# Interface substitutions in a nanobody designed against a PIN domain protein

The starting design is a nanobody (VHH) modelled against a helical surface and adjoining loops of a PIN domain-containing protein from unclassified Candidatus Bathyarchaeota. All structures and outcomes described here are computed predictions of the interface, and none has been measured.

Target sequence: MTVLVDTGVLVAFHNTRDLNHDAATRLVKSIAGGEMGPAYTTDYVFDEAVTVALTRTGRPDLAVSLGRFILGQGTPPFMEMVNIDDETFARAWTLFTRHSQRGLSFTDCASLATMETMRIERIASFDTDFDGITSRTA

Starting nanobody sequence: QVQLQESGGGLVQPGGSLRLSCAASGDTFFLNAIGWYRQSPGKQRELVATIDNDGNTYHVYSVKGRFTISRENAKNAWYLQMNSLKPEDTGVYYCHAGFFSGYESWGQGTQVTVSS

Backbone model:
């Protein structure tokens, strides 16, 4: 079993004031403990998560802490960060035009494209817009 | 749910040394960094030193060269070696744990008194 971790889970995890904080913490701990098999994220998710952390909290220290966590700095690494290449980008664009009315972002579609390419089985996400497109765990 | 227990405080003469210990119990899965803080009578709690999981340390100017924060391998234990103690170092010393999840935990404190 394999899992891709999306932005919403990481954003909720790092911020105790997030409505999904408790759920995200349990989910991240399960993933980091290996209970969902190999875990992945993307450089697009990294960009989005760290930027959102900075803008929502106004605290550079929290944004840096989240970035360090994703990169495995100061914690055992548990996620592999996949760089979005030209082929994945092109596939993400096709998915985005197909799913534009569902509310999925381009980052979400890059995640879906990555899951196809790498045969990642599930996405860890609180976003129900993935339902019916891929297997989602929360 | 991390409990921190400090020890090693006491009464010491100026120029003396003490070693403070902090032991953590409970779930340290997302632990990011450990810090020592102190609170002098009538003052706010202030940072003294920090150490992160990569071993990077920071010491505030007033203790640099005299205090050393460290981590014991194979244990959830951290130390503050305090040398060349001055009366200005008197206070309650607190261990603090910061987590990648944003959670924080504080110990109950240990008294350090530097007096003739």
């Amino acid at each position: 079993m394999t899992v891709l971790v999306d932005t919403g889970v990481l954003v909720a995890f790092h911020n105790t004031r997030d409505l999904n904080h408790d759920a995200a913490t349990r989910l991240v701990k399960s993933i980091a403990g290996g209970e969902m098999g190999p875990a992945y994220t993307t450089d697009y998710v990294f960009d989005e998560a760290v930027t959102v952390a900075l803008t929502r909290t106004g605290r550079p220290d929290l944004a840096v802490s989240l970035g360090r966590f994703i990169l495995g700095q100061g914690t055992p690494p548990f996620m592999e960060m996949v760089n979005i290449d030209d082929e994945t980008f092109a596939r993400a664009w096709t998915l985005f035009t197909r799913h534009s009315q569902r509310g999925l972002s381009f980052t979400d579609c890059a995640s879906l494209a990555t899951m196809e390419t790498m045969r990642i089985e599930r996405i860890a996400s609180f976003d129900t817009d993935f339902d019916g497109i891929t297997s989602r765990t929360a | 749910q991390v409990q921190l227990q400090e020890s090693g405080g006491g009464l010491v003469q100026p120029g003396g040394s003490l070693r403070l210990s902090c032991a953590a119990s409970g779930d340290t899965f997302f632990l990011n960094a450990i810090g020592w803080y102190r609170q002098s009578p009538g003052k706010q709690r202030e940072l003294v030193a920090t150490i992160d999981n990569d071993g990077n340390t920071y010491h505030v100017y007033s203790v640099k060269g005299r205090f050393t924060i460290s981590r014991e391998n194979a244990k959830n234990a951290w130390y503050l070696q305090m040398n060349s103690l001055k009366p200005e170092d008197t206070g309650v010393y607190y261990c603090h744990a910061g987590f990648f999840s944003g959670y924080e935990s504080w110990g109950q404190g240990t008294q350090v008194t530097v007096s003739s």

Numbering is sequential along each chain, without an antibody scheme. In CDR1, D27 forms a salt bridge with target K29, F29 and F30 rest on the target's helices, and N32 hydrogen-bonds to target R68. In CDR2, N53 and D54 hydrogen-bond to the backbone of target G74, and D54 also pairs with R68. In CDR3, F100 and S101 both lie against target F13.

Substitutions always refer to the nanobody. Each candidate is built on and compared with the template, the best design up to that point.

## 1. D52Y and F100Y

D52 in CDR2 only grazes target R68, whereas F100 packs against target F13, R68, F69, G74 and T75. The pair seems to diminish predicted affinity sharply, and the template is kept. No reliable complex is obtained. A hydroxyl may fit poorly in the enclosed site of F100, but the added bulk at position 52 could also be responsible.

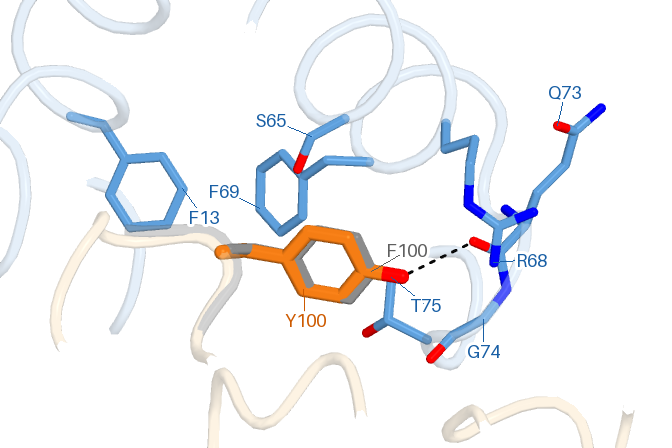
F100Y among target F13, R68, F69, G74 and T75, with the old side chain in gray, the new one in orange and target residues in blue. In every panel, a dashed line is a polar contact in that particular model; the description keeps to bonds found in a majority of the models.

## 2. D27N, F30Y and D52G

D27 pairs with target K29, F30 contacts target F13, V28, K29 and F69, and D52 brushes R68. Together, the substitutions tend to worsen modelled binding severely and are discarded. The placement of the nanobody becomes uncertain. Removing negative charge and adding a polar group to a largely hydrophobic contact are both plausible causes.

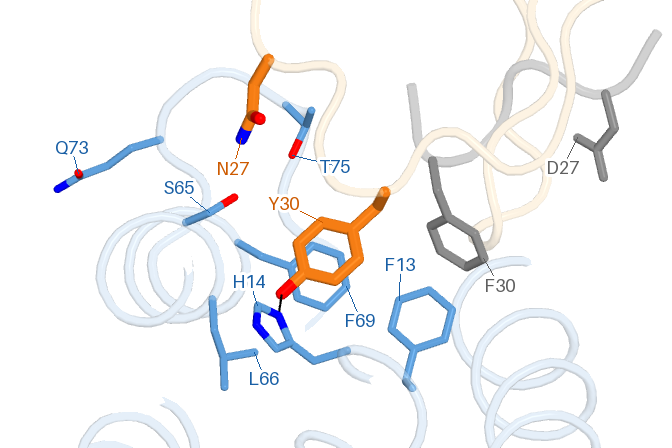
F30Y and D27N, shown with target F13, H14, S65, L66 and F69.

## 3. F29S and N53R

Nanobody F29 lies on target K29 and A32, and N53 sits against target G74, bonding to its backbone. The predicted effect is strongly unfavorable, so neither change is retained. No dependable binding mode emerges. Serine gives up nonpolar surface, while arginine brings a long, positive side chain near target R68, and either could disrupt the fit.

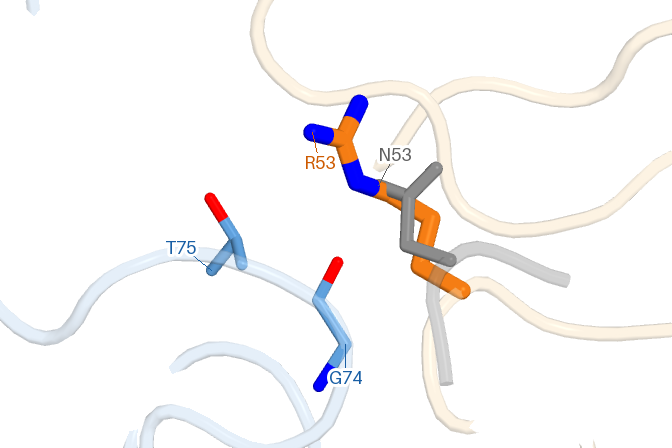
N53R beside target G74 and T75.

## 4. F100L

The F100 ring sits among target F13, R68, F69, G74 and T75. Leucine seems to diminish computed affinity drastically, and the template stands. The complex cannot be modelled with confidence. Because this substitution is made alone, it suggests that hydrophobicity is insufficient here and that the size and flat face of the ring matter.

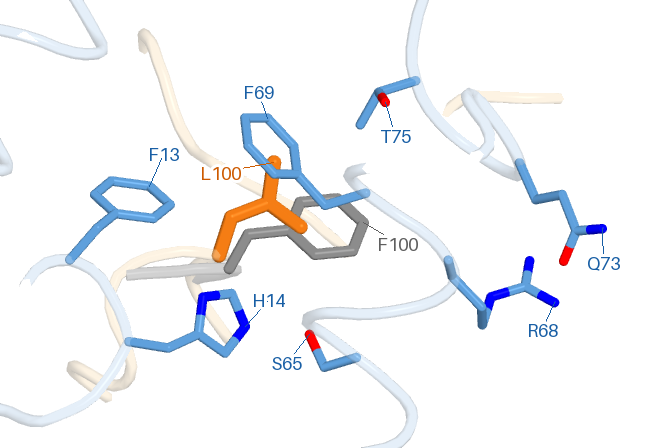
F100L surrounded by target F13, S65, R68, F69 and T75.

## 5. N53S and F100E

N53 bonds to the backbone of target G74, and F100 occupies the site lined by target F13 and F69. This combination tends to worsen predicted binding greatly and is set aside. It yields no trustworthy pose. Burying a carboxylate against aromatic rings is the likelier problem, although the changes are not separated here.

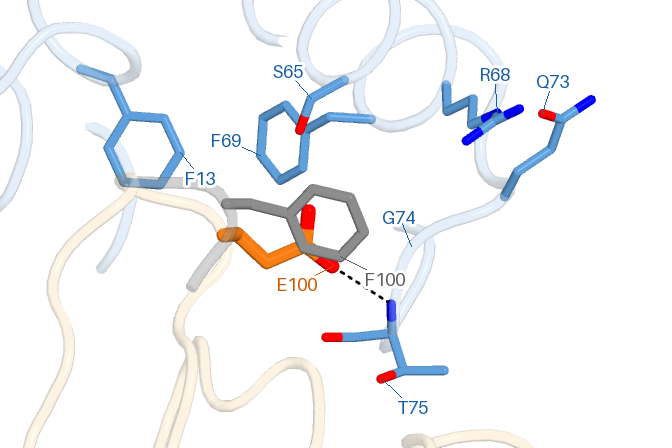
F100E near target F13, R68, F69, G74 and T75.

## 6. F29Y, F30Y and D54E

Nanobody F29 and F30 cover the target surface around V28, K29 and A32, while D54 engages target R68 and the G74 backbone. The computed result is highly unfavorable, leaving the template unchanged. No convincing arrangement is found. Each change is conservative, but added hydroxyls and a longer acid may together exceed what a close fit allows.

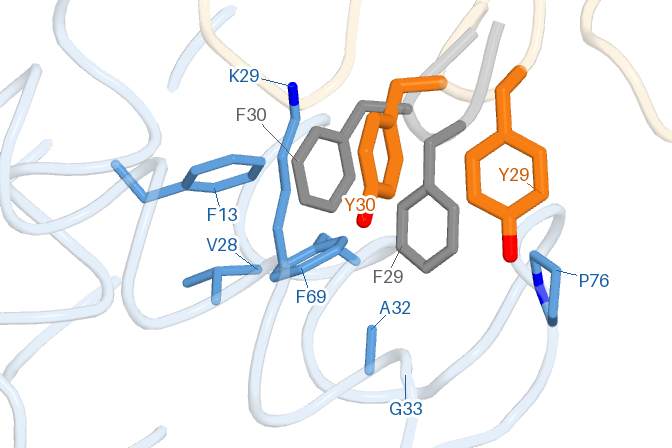
F30Y and F29Y beside target F13, V28, K29, A32 and F69.

## 7. N32E

N32 in CDR1 makes a neutral hydrogen bond to target R68. Glutamate seems to enhance predicted affinity, and this candidate becomes the template. E32 forms a salt bridge with R68 and hydrogen-bonds to target S65, which F100 now also touches. Nanobody D52 pairs with R68 in this model as well. The greater reach and negative charge of glutamate probably suit the arginine better than an amide does.

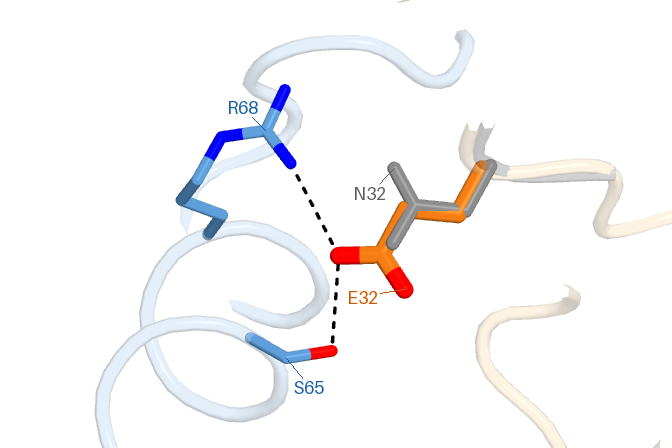
N32E with target S65 and R68.

## 8. F30L, D52K and F100Y

F30 and F100 both contact target F13 and F69, the F100 backbone bonds to target H14, and D52 pairs with R68. These substitutions tend to worsen modelled binding substantially and are dropped. No reliable pose remains. Lysine would be expected to repel R68, but both phenylalanines change too, so the cause is unresolved.

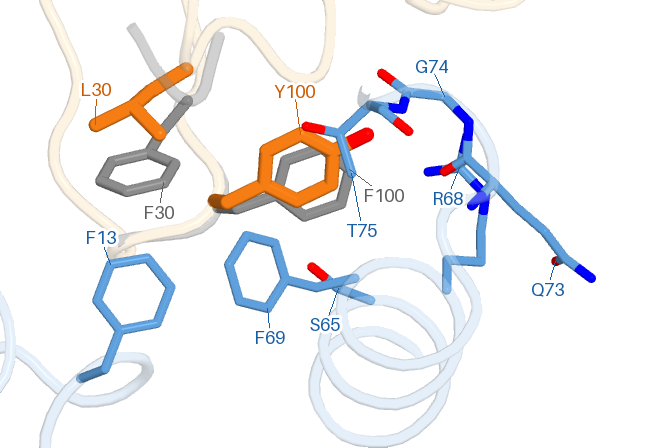
F100Y and F30L laid onto the earlier design's pose, with target F13, R68, F69, G74 and T75.

## 9. F100L

With E32 present, F100 contacts target S65 in addition to F13, R68, F69, G74 and T75. The prediction for leucine is very unfavorable, and phenylalanine stays. The nanobody again lacks a well-defined placement. The added salt bridges apparently cannot compensate for the missing ring.

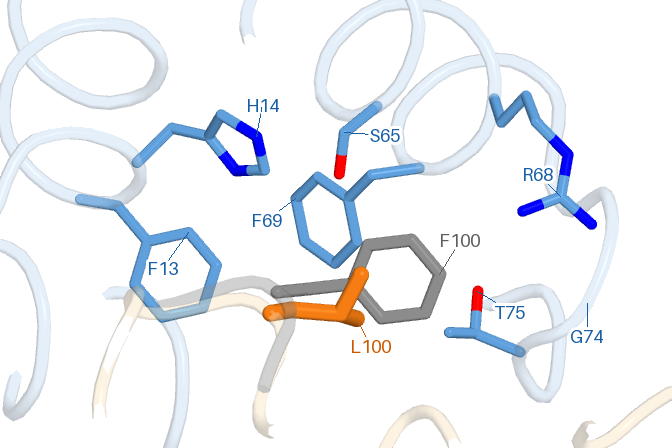
F100L among target F13, H14, S65, R68, F69 and T75.

## 10. N53S

N53 rests on target G74 and hydrogen-bonds to its backbone. Serine seems to leave predicted affinity essentially intact, and the template keeps asparagine. S53 reproduces both interactions, so a smaller polar group appears sufficient. This tolerance also points toward F100E as the main liability in candidate 5.

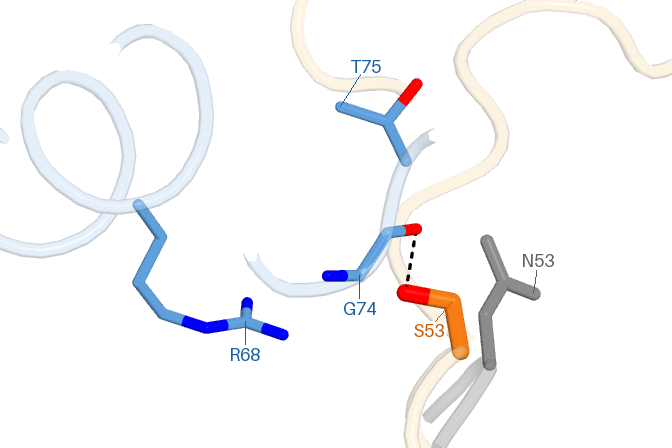
N53S near target R68, G74 and T75.

## 11. G102N and Y103E

In CDR3, G102 lightly touches target H14 and T16, and Y103 grazes T16. The pair tends to improve computed binding and is carried forward. E103 packs against target T16 and H21 and hydrogen-bonds to H21. N102 stays in loose contact with H14, T16 and now L62, while F100 loses its packing on S65. The histidine bond is a plausible source of the gain, though neither substitution is tested alone.

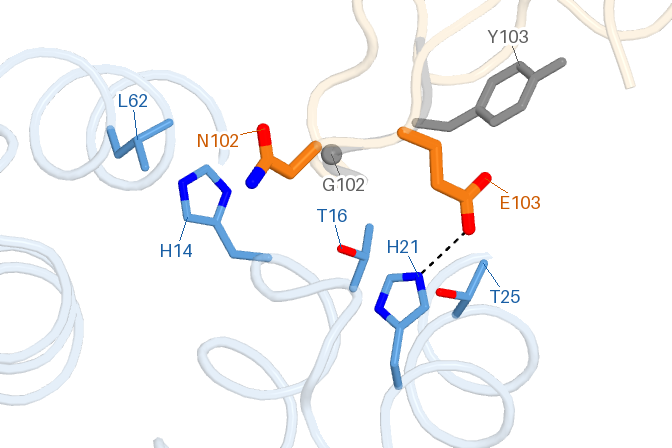
Y103E and G102N with target H14, T16, H21, T25 and L62.

## 12. L31F, E32Q and F100Y

L31 in CDR1 skims target G74, E32 engages target S65 and R68, and F100 lies against target F13, F69 and their neighbors. The modelled effect is strongly unfavorable, and the template is retained. No credible complex results. Glutamine cannot form the salt bridge, and the other changes add bulk near G74, so several causes are possible.

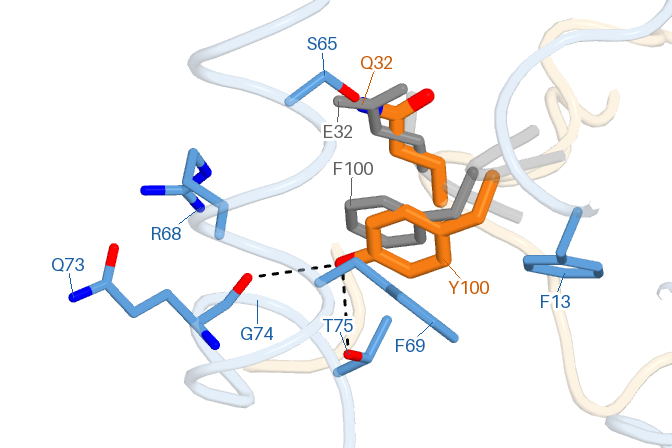
F100Y and E32Q with target F13, S65, R68, F69 and G74.

## 13. E32N

E32 hydrogen-bonds to target S65 and pairs with R68. Restoring asparagine seems to diminish predicted affinity, so glutamate stays. N32 keeps only a hydrogen bond to R68, and F100 no longer packs on that arginine. A new bond from N102 to the target H14 backbone evidently does not make up the loss. This reversal supports the value of a long, acidic side chain here.

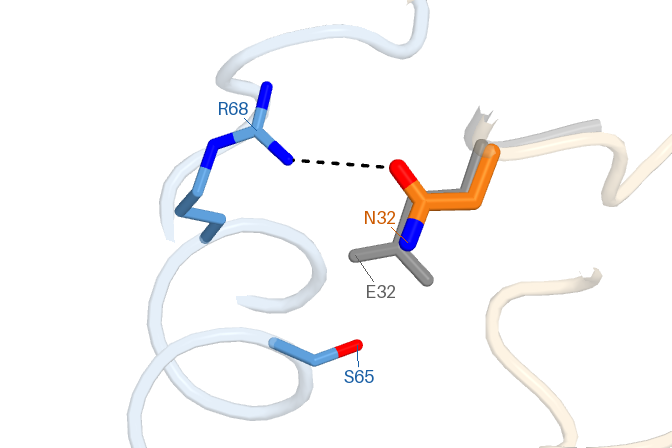
E32N beside target S65 and R68.

## 14. D27K, N53R and S101G

D27 pairs with target K29, N53 bonds to the target G74 backbone, and S101 touches target F13. The set tends to worsen modelled binding severely and is not adopted. The pose becomes indeterminate. New positive charges near target K29 and R68 may be repelled, and glycine may loosen CDR3.

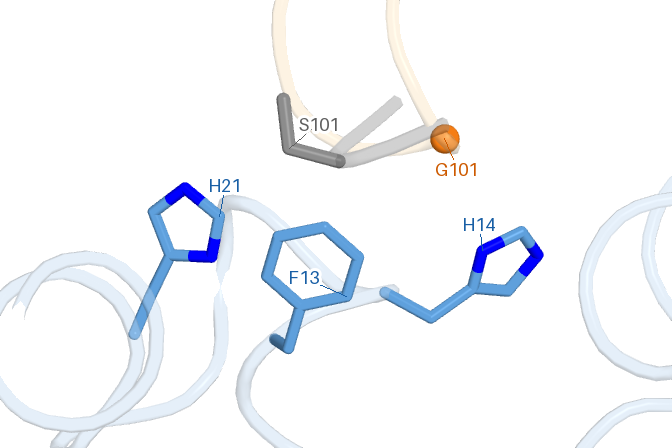
S101G laid onto the earlier design's pose, with target F13, H14 and H21.

## 15. S101A

S101 packs against target F13, and alanine removes only its hydroxyl. The predicted effect is very unfavorable, and serine is kept. No reliable complex is obtained, which the packing contact alone does not explain. The hydroxyl might help hold the shape of CDR3, but this is conjecture.

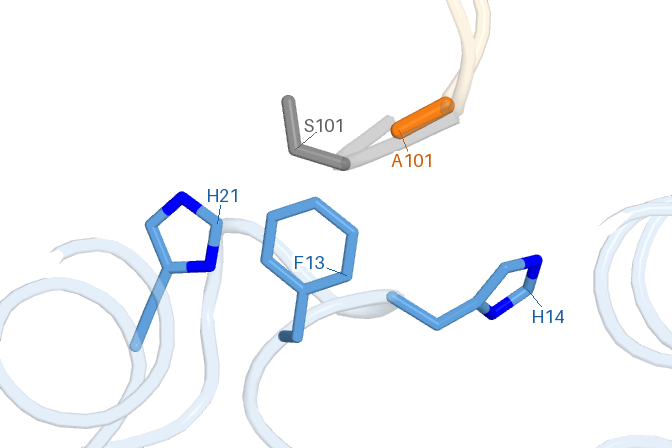
S101A near target F13, H14 and H21.

## 16. F29L, N53G and G98L

In the template, nanobody F29 rests on target A32, N53 bonds to the target G74 backbone, and G98 in CDR3 has no consistent target contact. The combination seems to enhance computed affinity and becomes the new template.

L29 packs on target K29, G53 only brushes G74, and L98 still makes no lasting contact. F30 reaches target F78, and D54 gains a hydrogen bond to the G74 backbone. F100 regains S65 but loses packing on F13 and G74. Smaller residues at 29 and 53 may let the loops settle differently, or L98 may support CDR3 from within. No single substitution can be credited.

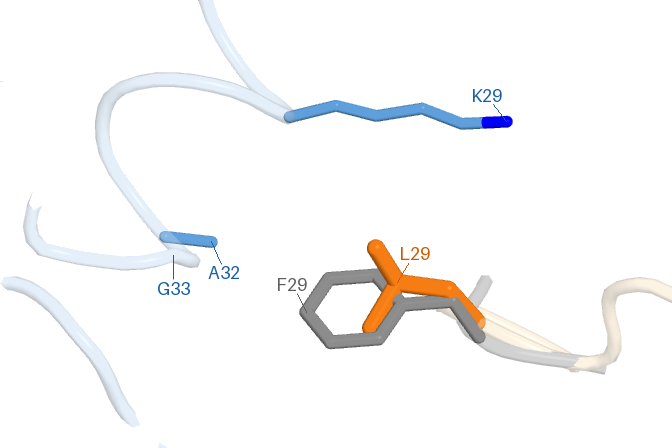
F29L with target K29, A32 and G33.

## 17. L29F, E32N and G53S

Nanobody L29 lies on target K29, E32 engages target S65 and R68, and G53 grazes target G74. These substitutions tend to worsen predicted binding and are not kept.

F29 covers target K29 and A32, S53 packs on G74 and bonds to its backbone, F100 regains G74, and E103 packs on H21. However, N32 scarcely reaches S65 or R68, D52 loses its salt bridge, and F100 leaves S65. Weaker pairing with R68 probably outweighs the added contacts, consistent with candidate 13.

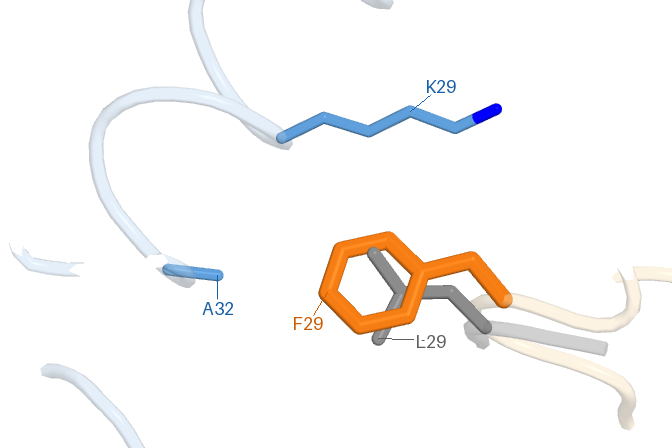
L29F against target K29 and A32.

## Final design and what the target favors

Candidate 16 is the best design overall, carrying F29L, N32E, N53G, G98L, G102N and Y103E. It is predicted to bind far better than the starting nanobody, with a confidently modelled interface.

Final nanobody sequence: QVQLQESGGGLVQPGGSLRLSCAASGDTLFLEAIGWYRQSPGKQRELVATIDGDGNTYHVYSVKGRFTISRENAKNAWYLQMNSLKPEDTGVYYCHALFFSNEESWGQGTQVTVSS

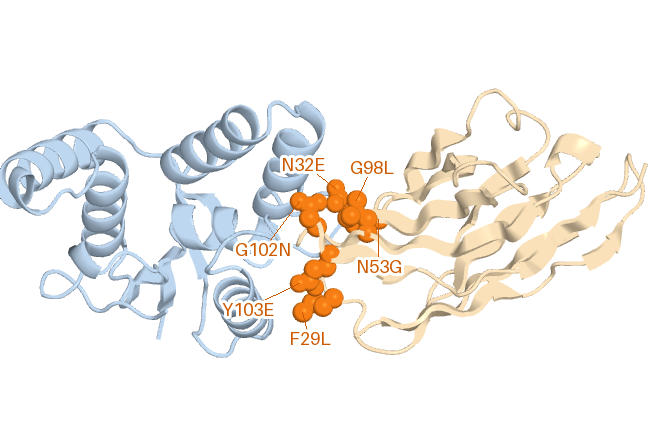
The final complex, with the target in pale blue, the nanobody in pale orange and side chains that differ from the start as orange spheres.

The predictions favor an aromatic center bordered by acidic residues. Nanobody F30 covers target F13, V28, K29, A32, F69 and F78, while F100 lies against target S65, R68, F69 and T75. The evidence is firmest for phenylalanine at 100 and the neighboring serine at 101, where single substitutions abolish a reliable pose. Position 30 is only ever changed in combination.

Target R68 is best met by nanobody E32, D52 and D54, with glutamate at 32 directly supported. D27 similarly pairs with target K29. At the CDR3 edge, E103 hydrogen-bonds to target H21 and N102 to the H14 backbone. Position 29 accepts leucine or phenylalanine, and position 53 accepts asparagine, serine or glycine.

The predictions argue against leucine at 100, alanine at 101 and asparagine at 32. Tyrosine at 30 or 100, glutamate at 100, and positive charges at 27, 52 or 53 also appear best avoided, although these occur only alongside other substitutions.